Engineer: The target is a bacterial MarR family transcriptional regulator: MEIDKVSLLILSILQESNATRPGTGMTLREIANEVNLSADRTYALITVSRKVWAMRDMGYVTSKLKTNKADMFYISAKGKEIREVLLSEE

The starting antibody Fv, numbered sequentially along each chain, is: VH: QVQLVQSGAEVKETGESLNISCKVSGNSDTAYVVSWVRQMPGNGLEWMGRILPFISRTNYRPSFQGHVTISADKSTSTAYLQWRSLKASDTAMYYCARASFYIDGSGSAYGLVDIWGQGTMVTVSS VL: EIVMTQSPLTLPVTPGAPASISCRSSQSVLYGGDPEALDWYLQKPGQSPQLLIYLASKRYSGVPDRFSGSGSGTDFTLKISRVEAEDVGVYYCMQNKRLDDFGQGTRLEIK

Predicted starting complex, target first:
Amino acid sequence: MEIDKVSLLILSILQESNATRPGTGMTLREIANEVNLSADRTYALITVSRKVWAMRDMGYVTSKLKTNKADMFYISAKGKEIREVLLSEE
Amino acid sequence: QVQLVQSGAEVKETGESLNISCKVSGNSDTAYVVSWVRQMPGNGLEWMGRILPFISRTNYRPSFQGHVTISADKSTSTAYLQWRSLKASDTAMYYCARASFYIDGSGSAYGLVDIWGQGTMVTVSS
Amino acid sequence: EIVMTQSPLTLPVTPGAPASISCRSSQSVLYGGDPEALDWYLQKPGQSPQLLIYLASKRYSGVPDRFSGSGSGTDFTLKISRVEAEDVGVYYCMQNKRLDDFGQGTRLEIK
């Protein structure tokens, strides 16, 4: 399965914003805002949200549900590993 | 269909600047890297560095850092290799190559360098 | 930087005969545990390199099945079961675990 550029950008945003554990997660709106600051065009919130949910289903992103607040998303250990592969970071 | 088209051959003098280009077409939503590879006359392939244009990340082989600049223009899907001051030893064929990233059925991620430009011959005389 | 060492550097082969090219890395090219980040390229005379084998043993689309790759850890082999005239060129191994490093190349010649 090929990795699309918005999905890679989301993983980078989560890691670089320190959204790496439940207490430091980001909302979908925050993620979409950061995507649109960096991307080659503007993406709708629902488009970004679907990619975040897909990466959660694959285990690369984790969420924590907060009562009466939006879900918070952060990069998982597996997500960090594939990000390191894709960006060749060490 | 993904295609990499490089700018034409260059004949230059030592000390001149140069900017050669690599246009990526047909690569709409896929994450990709553009690498630059040097092949000096009669010699093998030598990786110089790469850029991930969408997130503006650049990596260089240390021997090339400071001598060349790798950049990209996201709006035109074009990567660049630039010298401020050419040396005679820069005479070579220069290739750009695209890598995409895949996740296999076991969940492992890998890069695949599968598409190459046609090459740009650079000749630098004293 | 991972040093990739190929042997032989020149390989003359009778048409129809098998050929074998060795590639050794200075460090393991295992990636995240399992896939071997080792690729093989052919550069035919006057052409750009083309991908033959990736992940040590997987044939790229359109590559004839007479080409096969094997190996693990630091030792890798490309085999051609029956060399044909169009197989002439320079073969490179490349690791892509830590950026990219090429071997010095093996020139396959018909004798």

How does it sit?

Analyst: All structures and binding effects here are computed rather than measured. Heavy-chain CDR-H1 and CDR-H3 grip the target's N-terminus through backbone hydrogen bonds: D29 to target K5, A31 and F101 to target I3, and I103 to target M1. CDR-H2 covers target L9 and L87, while the light chain reaches target V85 and E90.

Engineer: What is the expected outcome of heavy-chain S28T/G107K with light-chain Y31W?

Analyst: Probably unchanged binding, so the start remains the running best. Heavy-chain K107 gains packing on target K78, but T28 loses the hydrogen bond to target K5. Light-chain W31 keeps its packing on target V85 without tyrosine's hydrogen bond. Gains and losses may cancel.

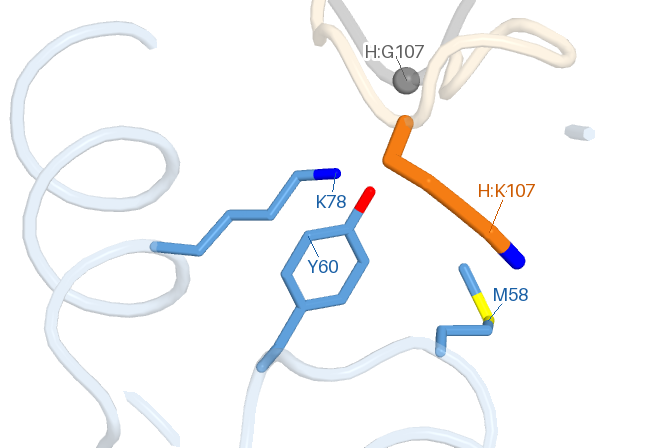
Heavy-chain G107K near target M58, Y60 and K78, with the old side chain gray, the new orange and the target blue. Here and below, any dashes link polar atoms that lie close in one sampled model; the text follows the consensus of the predictions, so the two can differ.

Engineer: Does heavy-chain T30A/R57I with light-chain D100T outperform the running best?

Analyst: Yes, it is predicted to, and all three changes carry forward. Heavy-chain A30 gives up a hydrogen bond to target E2, but heavy-chain S100 gains one. In CDR-H2, I57 trades a salt bridge with target E89 for packing on target L87, probably also relieving repulsion from target R83. Light-chain position 100 stays out of contact.

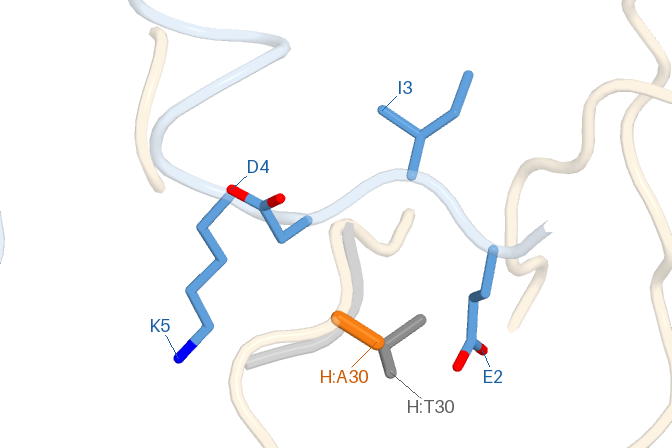
Heavy-chain T30A beside target E2, I3, D4 and K5.

Engineer: How does heavy-chain S100T with light-chain G32N/K58N/R98K fare?

Analyst: Worse, in the prediction. Heavy-chain T100 loses serine's hydrogen bond to target E2, a plausible cost. Light-chain K98 rests against target E90 as arginine does, and neither asparagine makes a steady contact.

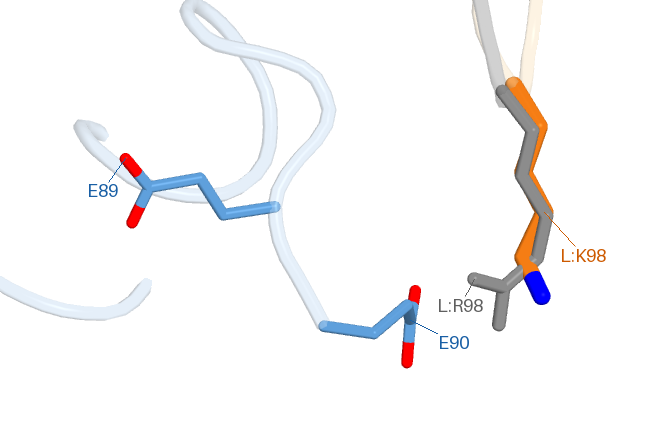
Light-chain R98K near target E89 and E90.

Engineer: Tell me plainly whether heavy-chain D29H/F54Y with light-chain G33K helps or harms.

Analyst: It harms predicted binding badly, leaving no reliable pose. In the running best, heavy-chain D29 bonds to target K5's backbone and F54 lies against target K5 and L8, while light-chain G33 is out of contact. Disturbing the grip around target K5 could be responsible.

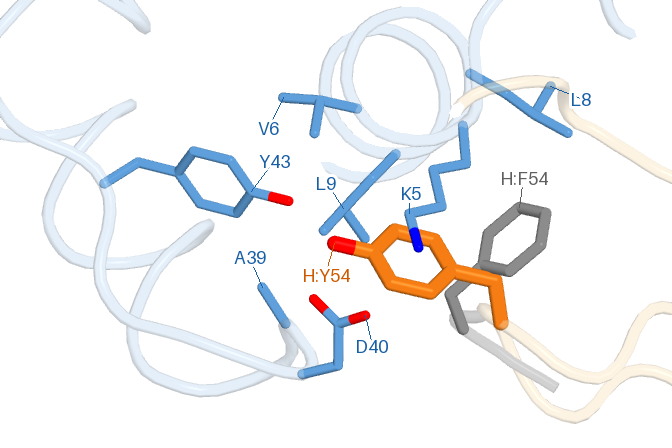
Heavy-chain F54Y near target K5, L8, L9 and D40.

Engineer: What should we expect from heavy-chain N27L/D29S/A31T?

Analyst: Probably much weaker binding, with no dependable placement. Heavy-chain N27 only grazes target K5, but D29 and A31 supply backbone bonds, and A31 nestles against target D4 and L8. Branched threonine may crowd that spot.

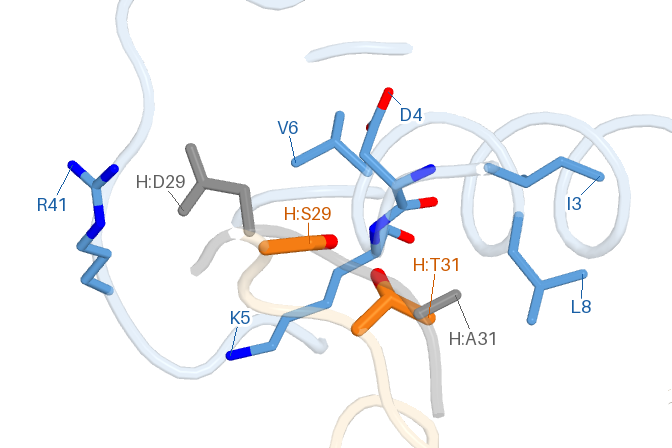
Heavy-chain A31T/D29S laid onto the earlier pose, near target I3, D4, K5 and L8.

Engineer: Does heavy-chain F101L/Y110D with light-chain Y31H/L99M beat the running best?

Analyst: No, it is predicted to fall far short, and its position is uncertain. Heavy-chain F101's ring normally lies between target I3 and L86, a space leucine may fill poorly. Light-chain Y31 and L99, which touch target V85 and S88, also change, as does the non-contacting heavy-chain Y110.

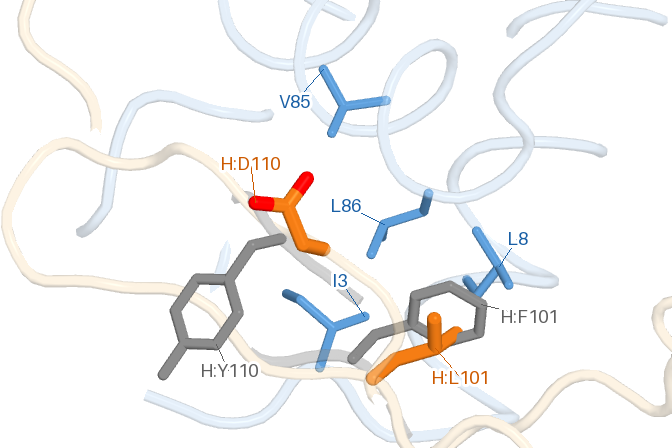
Heavy-chain F101L/Y110D near target I3, L8, V85 and L86.

Engineer: How does heavy-chain Y32R with light-chain G33N/R98S compare?

Analyst: Far worse in the model, with no convincing complex. Heavy-chain Y32 skims target K5, so arginine might bring like charges together. Light-chain S98 also removes a positive side chain beside target E90, while G33 has no contact to lose.

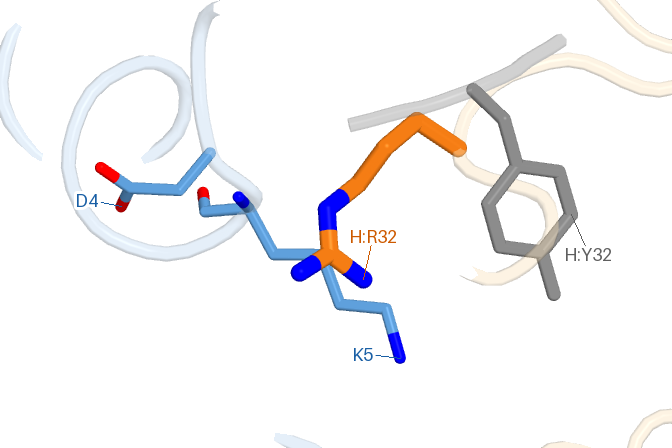
Heavy-chain Y32R laid onto the earlier pose, near target D4 and K5.

Engineer: Does heavy-chain A30T/I55V/I103V help or harm?

Analyst: It harms predicted binding severely, and no trustworthy pose emerges. Heavy-chain A30 sits against target E2, I55 covers target L8, L9 and L87, and I103 covers target M1, I3 and Y60. Shortening both isoleucines may thin the hydrophobic packing, but no change is isolated.

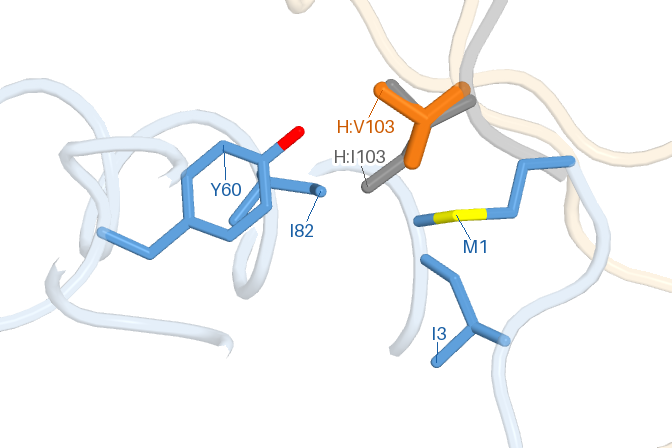
Heavy-chain I103V among target M1, I3, Y60 and I82.

Engineer: What is the likely result of heavy-chain Y32M/I57V/Y102Q?

Analyst: Probably diminished binding. Heavy-chain Q102 loses tyrosine's packing on target M1 and its hydrogen bond to target E2, and S100's bond to that glutamate also goes. Heavy-chain M32 leaves target K5, while V57 still touches target L87. A new salt bridge from heavy-chain R98 to target E2 apparently cannot compensate.

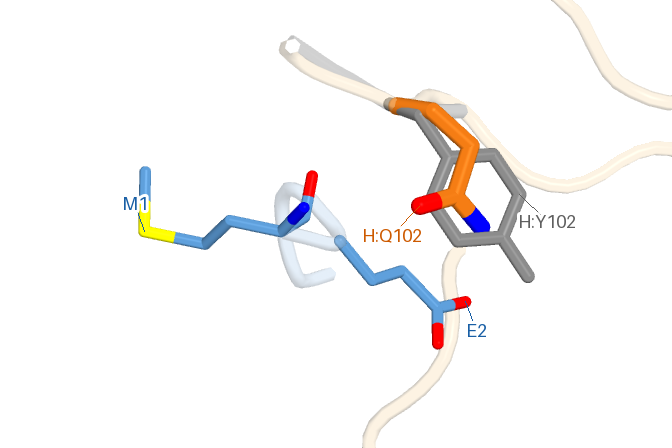
Heavy-chain Y102Q beside target M1 and E2.

Engineer: Does heavy-chain A30T/I57R/A109P outperform the running best?

Analyst: No, it is computed to underperform. Heavy-chain T30 regains its hydrogen bond to target E2 as S100 loses its own. Heavy-chain R57 swaps packing on target L87 for salt bridges to target E16 and E89, but approaches target R83 again. Heavy-chain P109 keeps alanine's contacts, so the two reversions are the likelier cause.

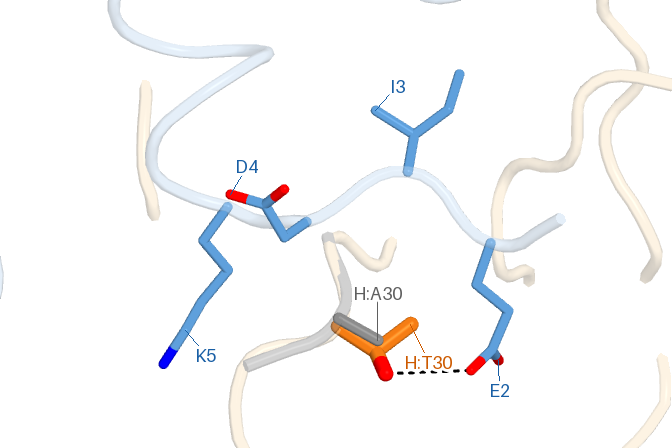
Heavy-chain A30T beside target E2, I3, D4 and K5.

Engineer: How does heavy-chain A30S/I103V/A109P fare?

Analyst: Worse, by prediction. Heavy-chain S30 hydrogen-bonds to target E2 while Y102 stops doing so, suggesting that donors compete for this glutamate. Heavy-chain V103 keeps its backbone bond but loses packing on target M1, and P109 slips off target L86.

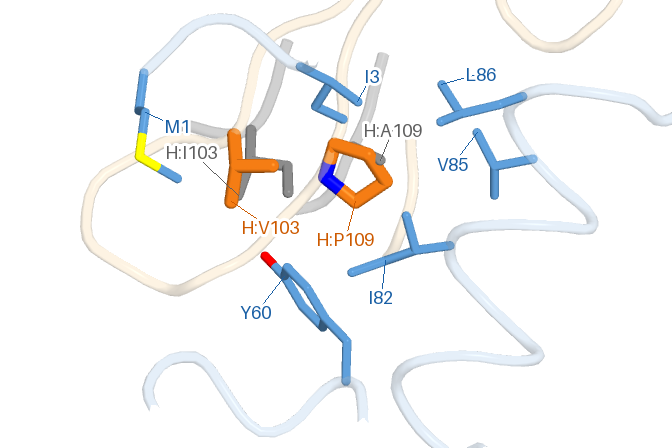
Heavy-chain I103V/A109P near target M1, I3, Y60, I82, V85 and L86.

Engineer: Plainly, does heavy-chain D29W/A31L/A109K help or harm?

Analyst: It harms modelled binding greatly, leaving no credible docking. Bulky residues replace heavy-chain D29 and A31, which hug the target's backbone. Lysine at heavy-chain 109 would bring charge to hydrophobic target I82, V85 and L86. Either could explain it.

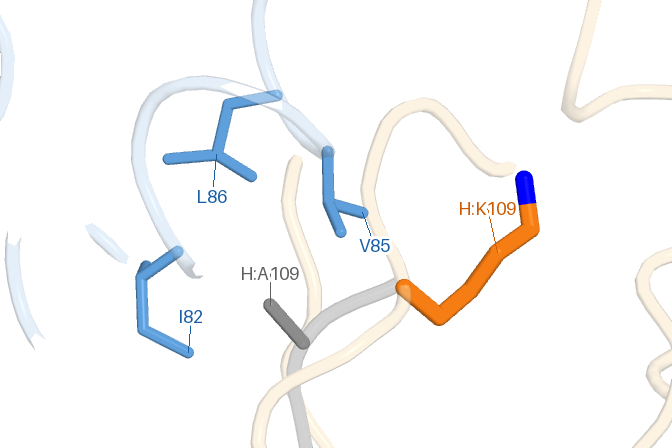
Heavy-chain A109K laid onto the earlier pose, near target I82, V85 and L86.

Engineer: What is expected of heavy-chain L52V/I55L/A109P with light-chain A37Y?

Analyst: Probably improved binding, and this mutant becomes the running best. Heavy-chain V52 settles onto target L87, which leucine only brushes, and L55 adds target S12 to isoleucine's contacts. Heavy-chain P109 retains target I82, V85 and L86, while light-chain Y37 newly reaches target V85. Fuller hydrophobic coverage is the likely reason, though proline also appears in weaker mutants.

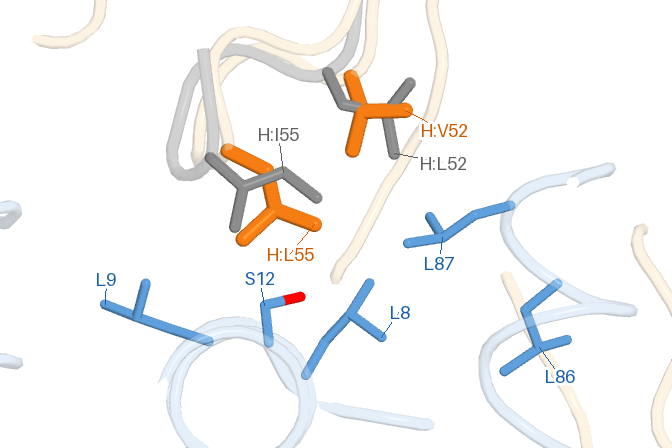
Heavy-chain I55L/L52V against target L8, L9, S12, L86 and L87.

Engineer: Does heavy-chain F101H/Y102F/I103Y with light-chain K97S beat the running best?

Analyst: No, it is predicted to be far weaker, with no clear pose. Heavy-chain H101 would put a polar ring among target I3, L8, L86 and L87. Heavy-chain F102 lacks the hydroxyl for target E2, and Y103 may crowd target M1 and Y60. Light-chain K97 has only slight contact to lose.

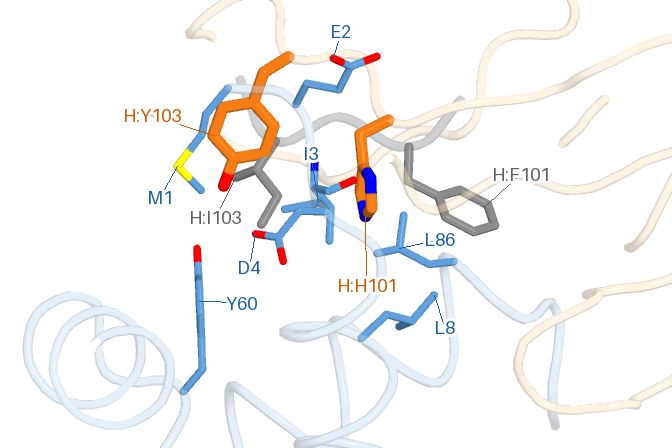
Heavy-chain F101H/I103Y laid onto the earlier pose, near target M1, I3, L8, Y60 and L86.

Engineer: How does heavy-chain Y32F/F54H/V113T compare?

Analyst: It fares better in the prediction, and all three changes are kept. Heavy-chain H54 gives up packing on target L9 and A39 but hydrogen-bonds to target K5's backbone, which phenylalanine's ring cannot do. That may drive the gain, alongside a new bond from heavy-chain R50 to target L86's backbone. Heavy-chain F32 still rests on target K5, and position 113 stays clear of the target.

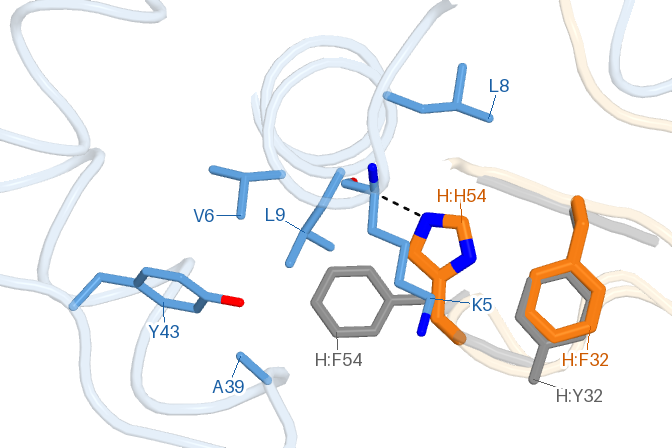
Heavy-chain F54H/Y32F near target K5, L8, L9 and A39.

Engineer: Does heavy-chain F101N/P109Q with light-chain Y31H/Y37I help or harm?

Analyst: It harms predicted binding heavily, and the placement becomes unreliable. Polar amides replace heavy-chain F101 and P109, probably a poor match for target I3, L8, I82, V85 and L86. The light-chain tyrosines make little contact in the running best.

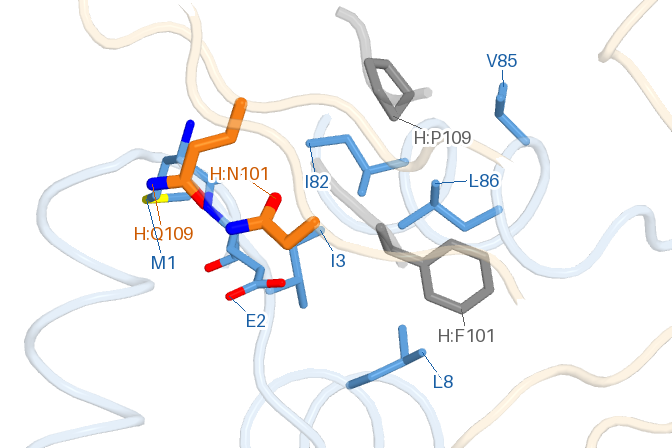
Heavy-chain F101N/P109Q laid onto the earlier pose, near target I3, L8, I82, V85 and L86.

Engineer: What is the expected outcome of heavy-chain I103V/S108N/G111A?

Analyst: Probably unchanged binding, so nothing is adopted. Heavy-chain V103 loses packing on target M1 and Y60 but keeps its backbone bond, and S100 bonds to target E2 again. Heavy-chain N108 and A111 only graze target K78 and L86. Valine thus seems tolerable here, although the earlier mutants carrying it do worse.

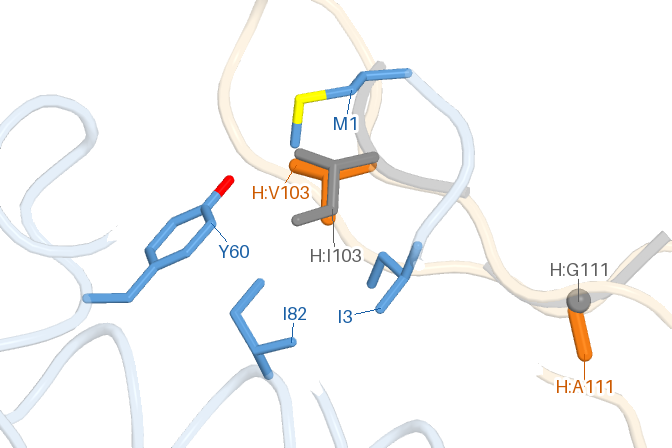
Heavy-chain I103V/G111A near target M1, I3, Y60 and I82.

Engineer: Does heavy-chain H54F/I57K/I103F outperform the running best?

Analyst: No, it is predicted to underperform by a wide margin. Heavy-chain F54 forfeits the hydrogen bond to target K5. Like arginine, heavy-chain K57 pairs with target E16 and E89 but nears target R83. Heavy-chain F103 loses packing on target M1. These shifts may add up, but they do not clearly explain so large a drop.

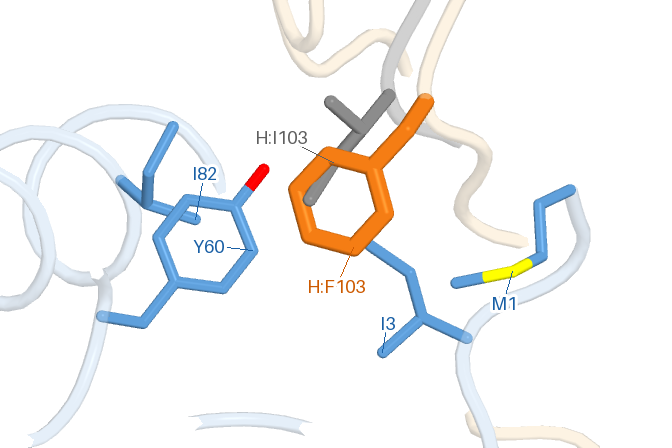
Heavy-chain I103F among target M1, I3, Y60 and I82.

Engineer: Which design comes out best overall?

Analyst: The one carrying heavy-chain T30A/Y32F/L52V/F54H/I55L/R57I/A109P/V113T and light-chain A37Y/D100T. It is predicted to bind far better than the start, with moderate confidence in its interface: VH: QVQLVQSGAEVKETGESLNISCKVSGNSDAAFVVSWVRQMPGNGLEWMGRIVPHLSITNYRPSFQGHVTISADKSTSTAYLQWRSLKASDTAMYYCARASFYIDGSGSPYGLTDIWGQGTMVTVSS VL: EIVMTQSPLTLPVTPGAPASISCRSSQSVLYGGDPEYLDWYLQKPGQSPQLLIYLASKRYSGVPDRFSGSGSGTDFTLKISRVEAEDVGVYYCMQNKRLTDFGQGTRLEIK

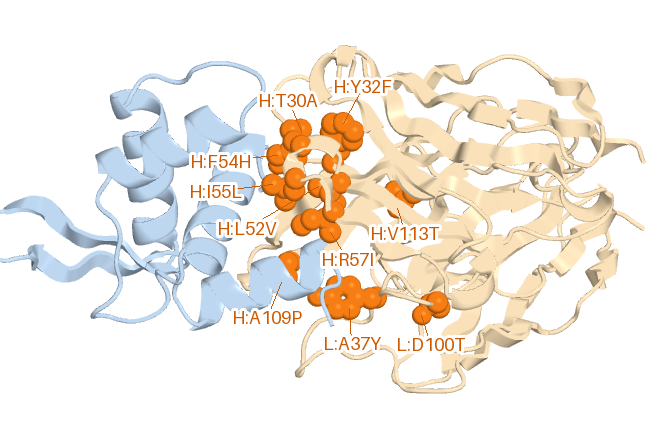
The final complex, target pale blue and binder pale orange, with changed side chains as orange spheres.

Engineer: What does this target want from a binder?

Analyst: Every mutant combines changes, so individual preferences are inferences. The predictions favor preserving the backbone bonds from heavy-chain D29, A31, F101 and I103 to the target's N-terminus. They favor alanine at heavy-chain 30 and 31, tyrosine at 102 for target E2, and histidine at 54 with an aromatic residue at 32 for target K5.

The target's hydrophobic surface, formed by I3, L8, L9, I82, V85, L86 and L87, suits phenylalanine at heavy-chain 101, aliphatic residues at 52, 55 and 103, and compact alanine or proline at 109. Heavy-chain R50 adds hydrogen bonds at its edge.

The predictions argue against bulk at heavy-chain 29 and 31, aromatic rings at 103, polar side chains at 101 and 109, and positive charge at 32 or 57, even where it brings salt bridges.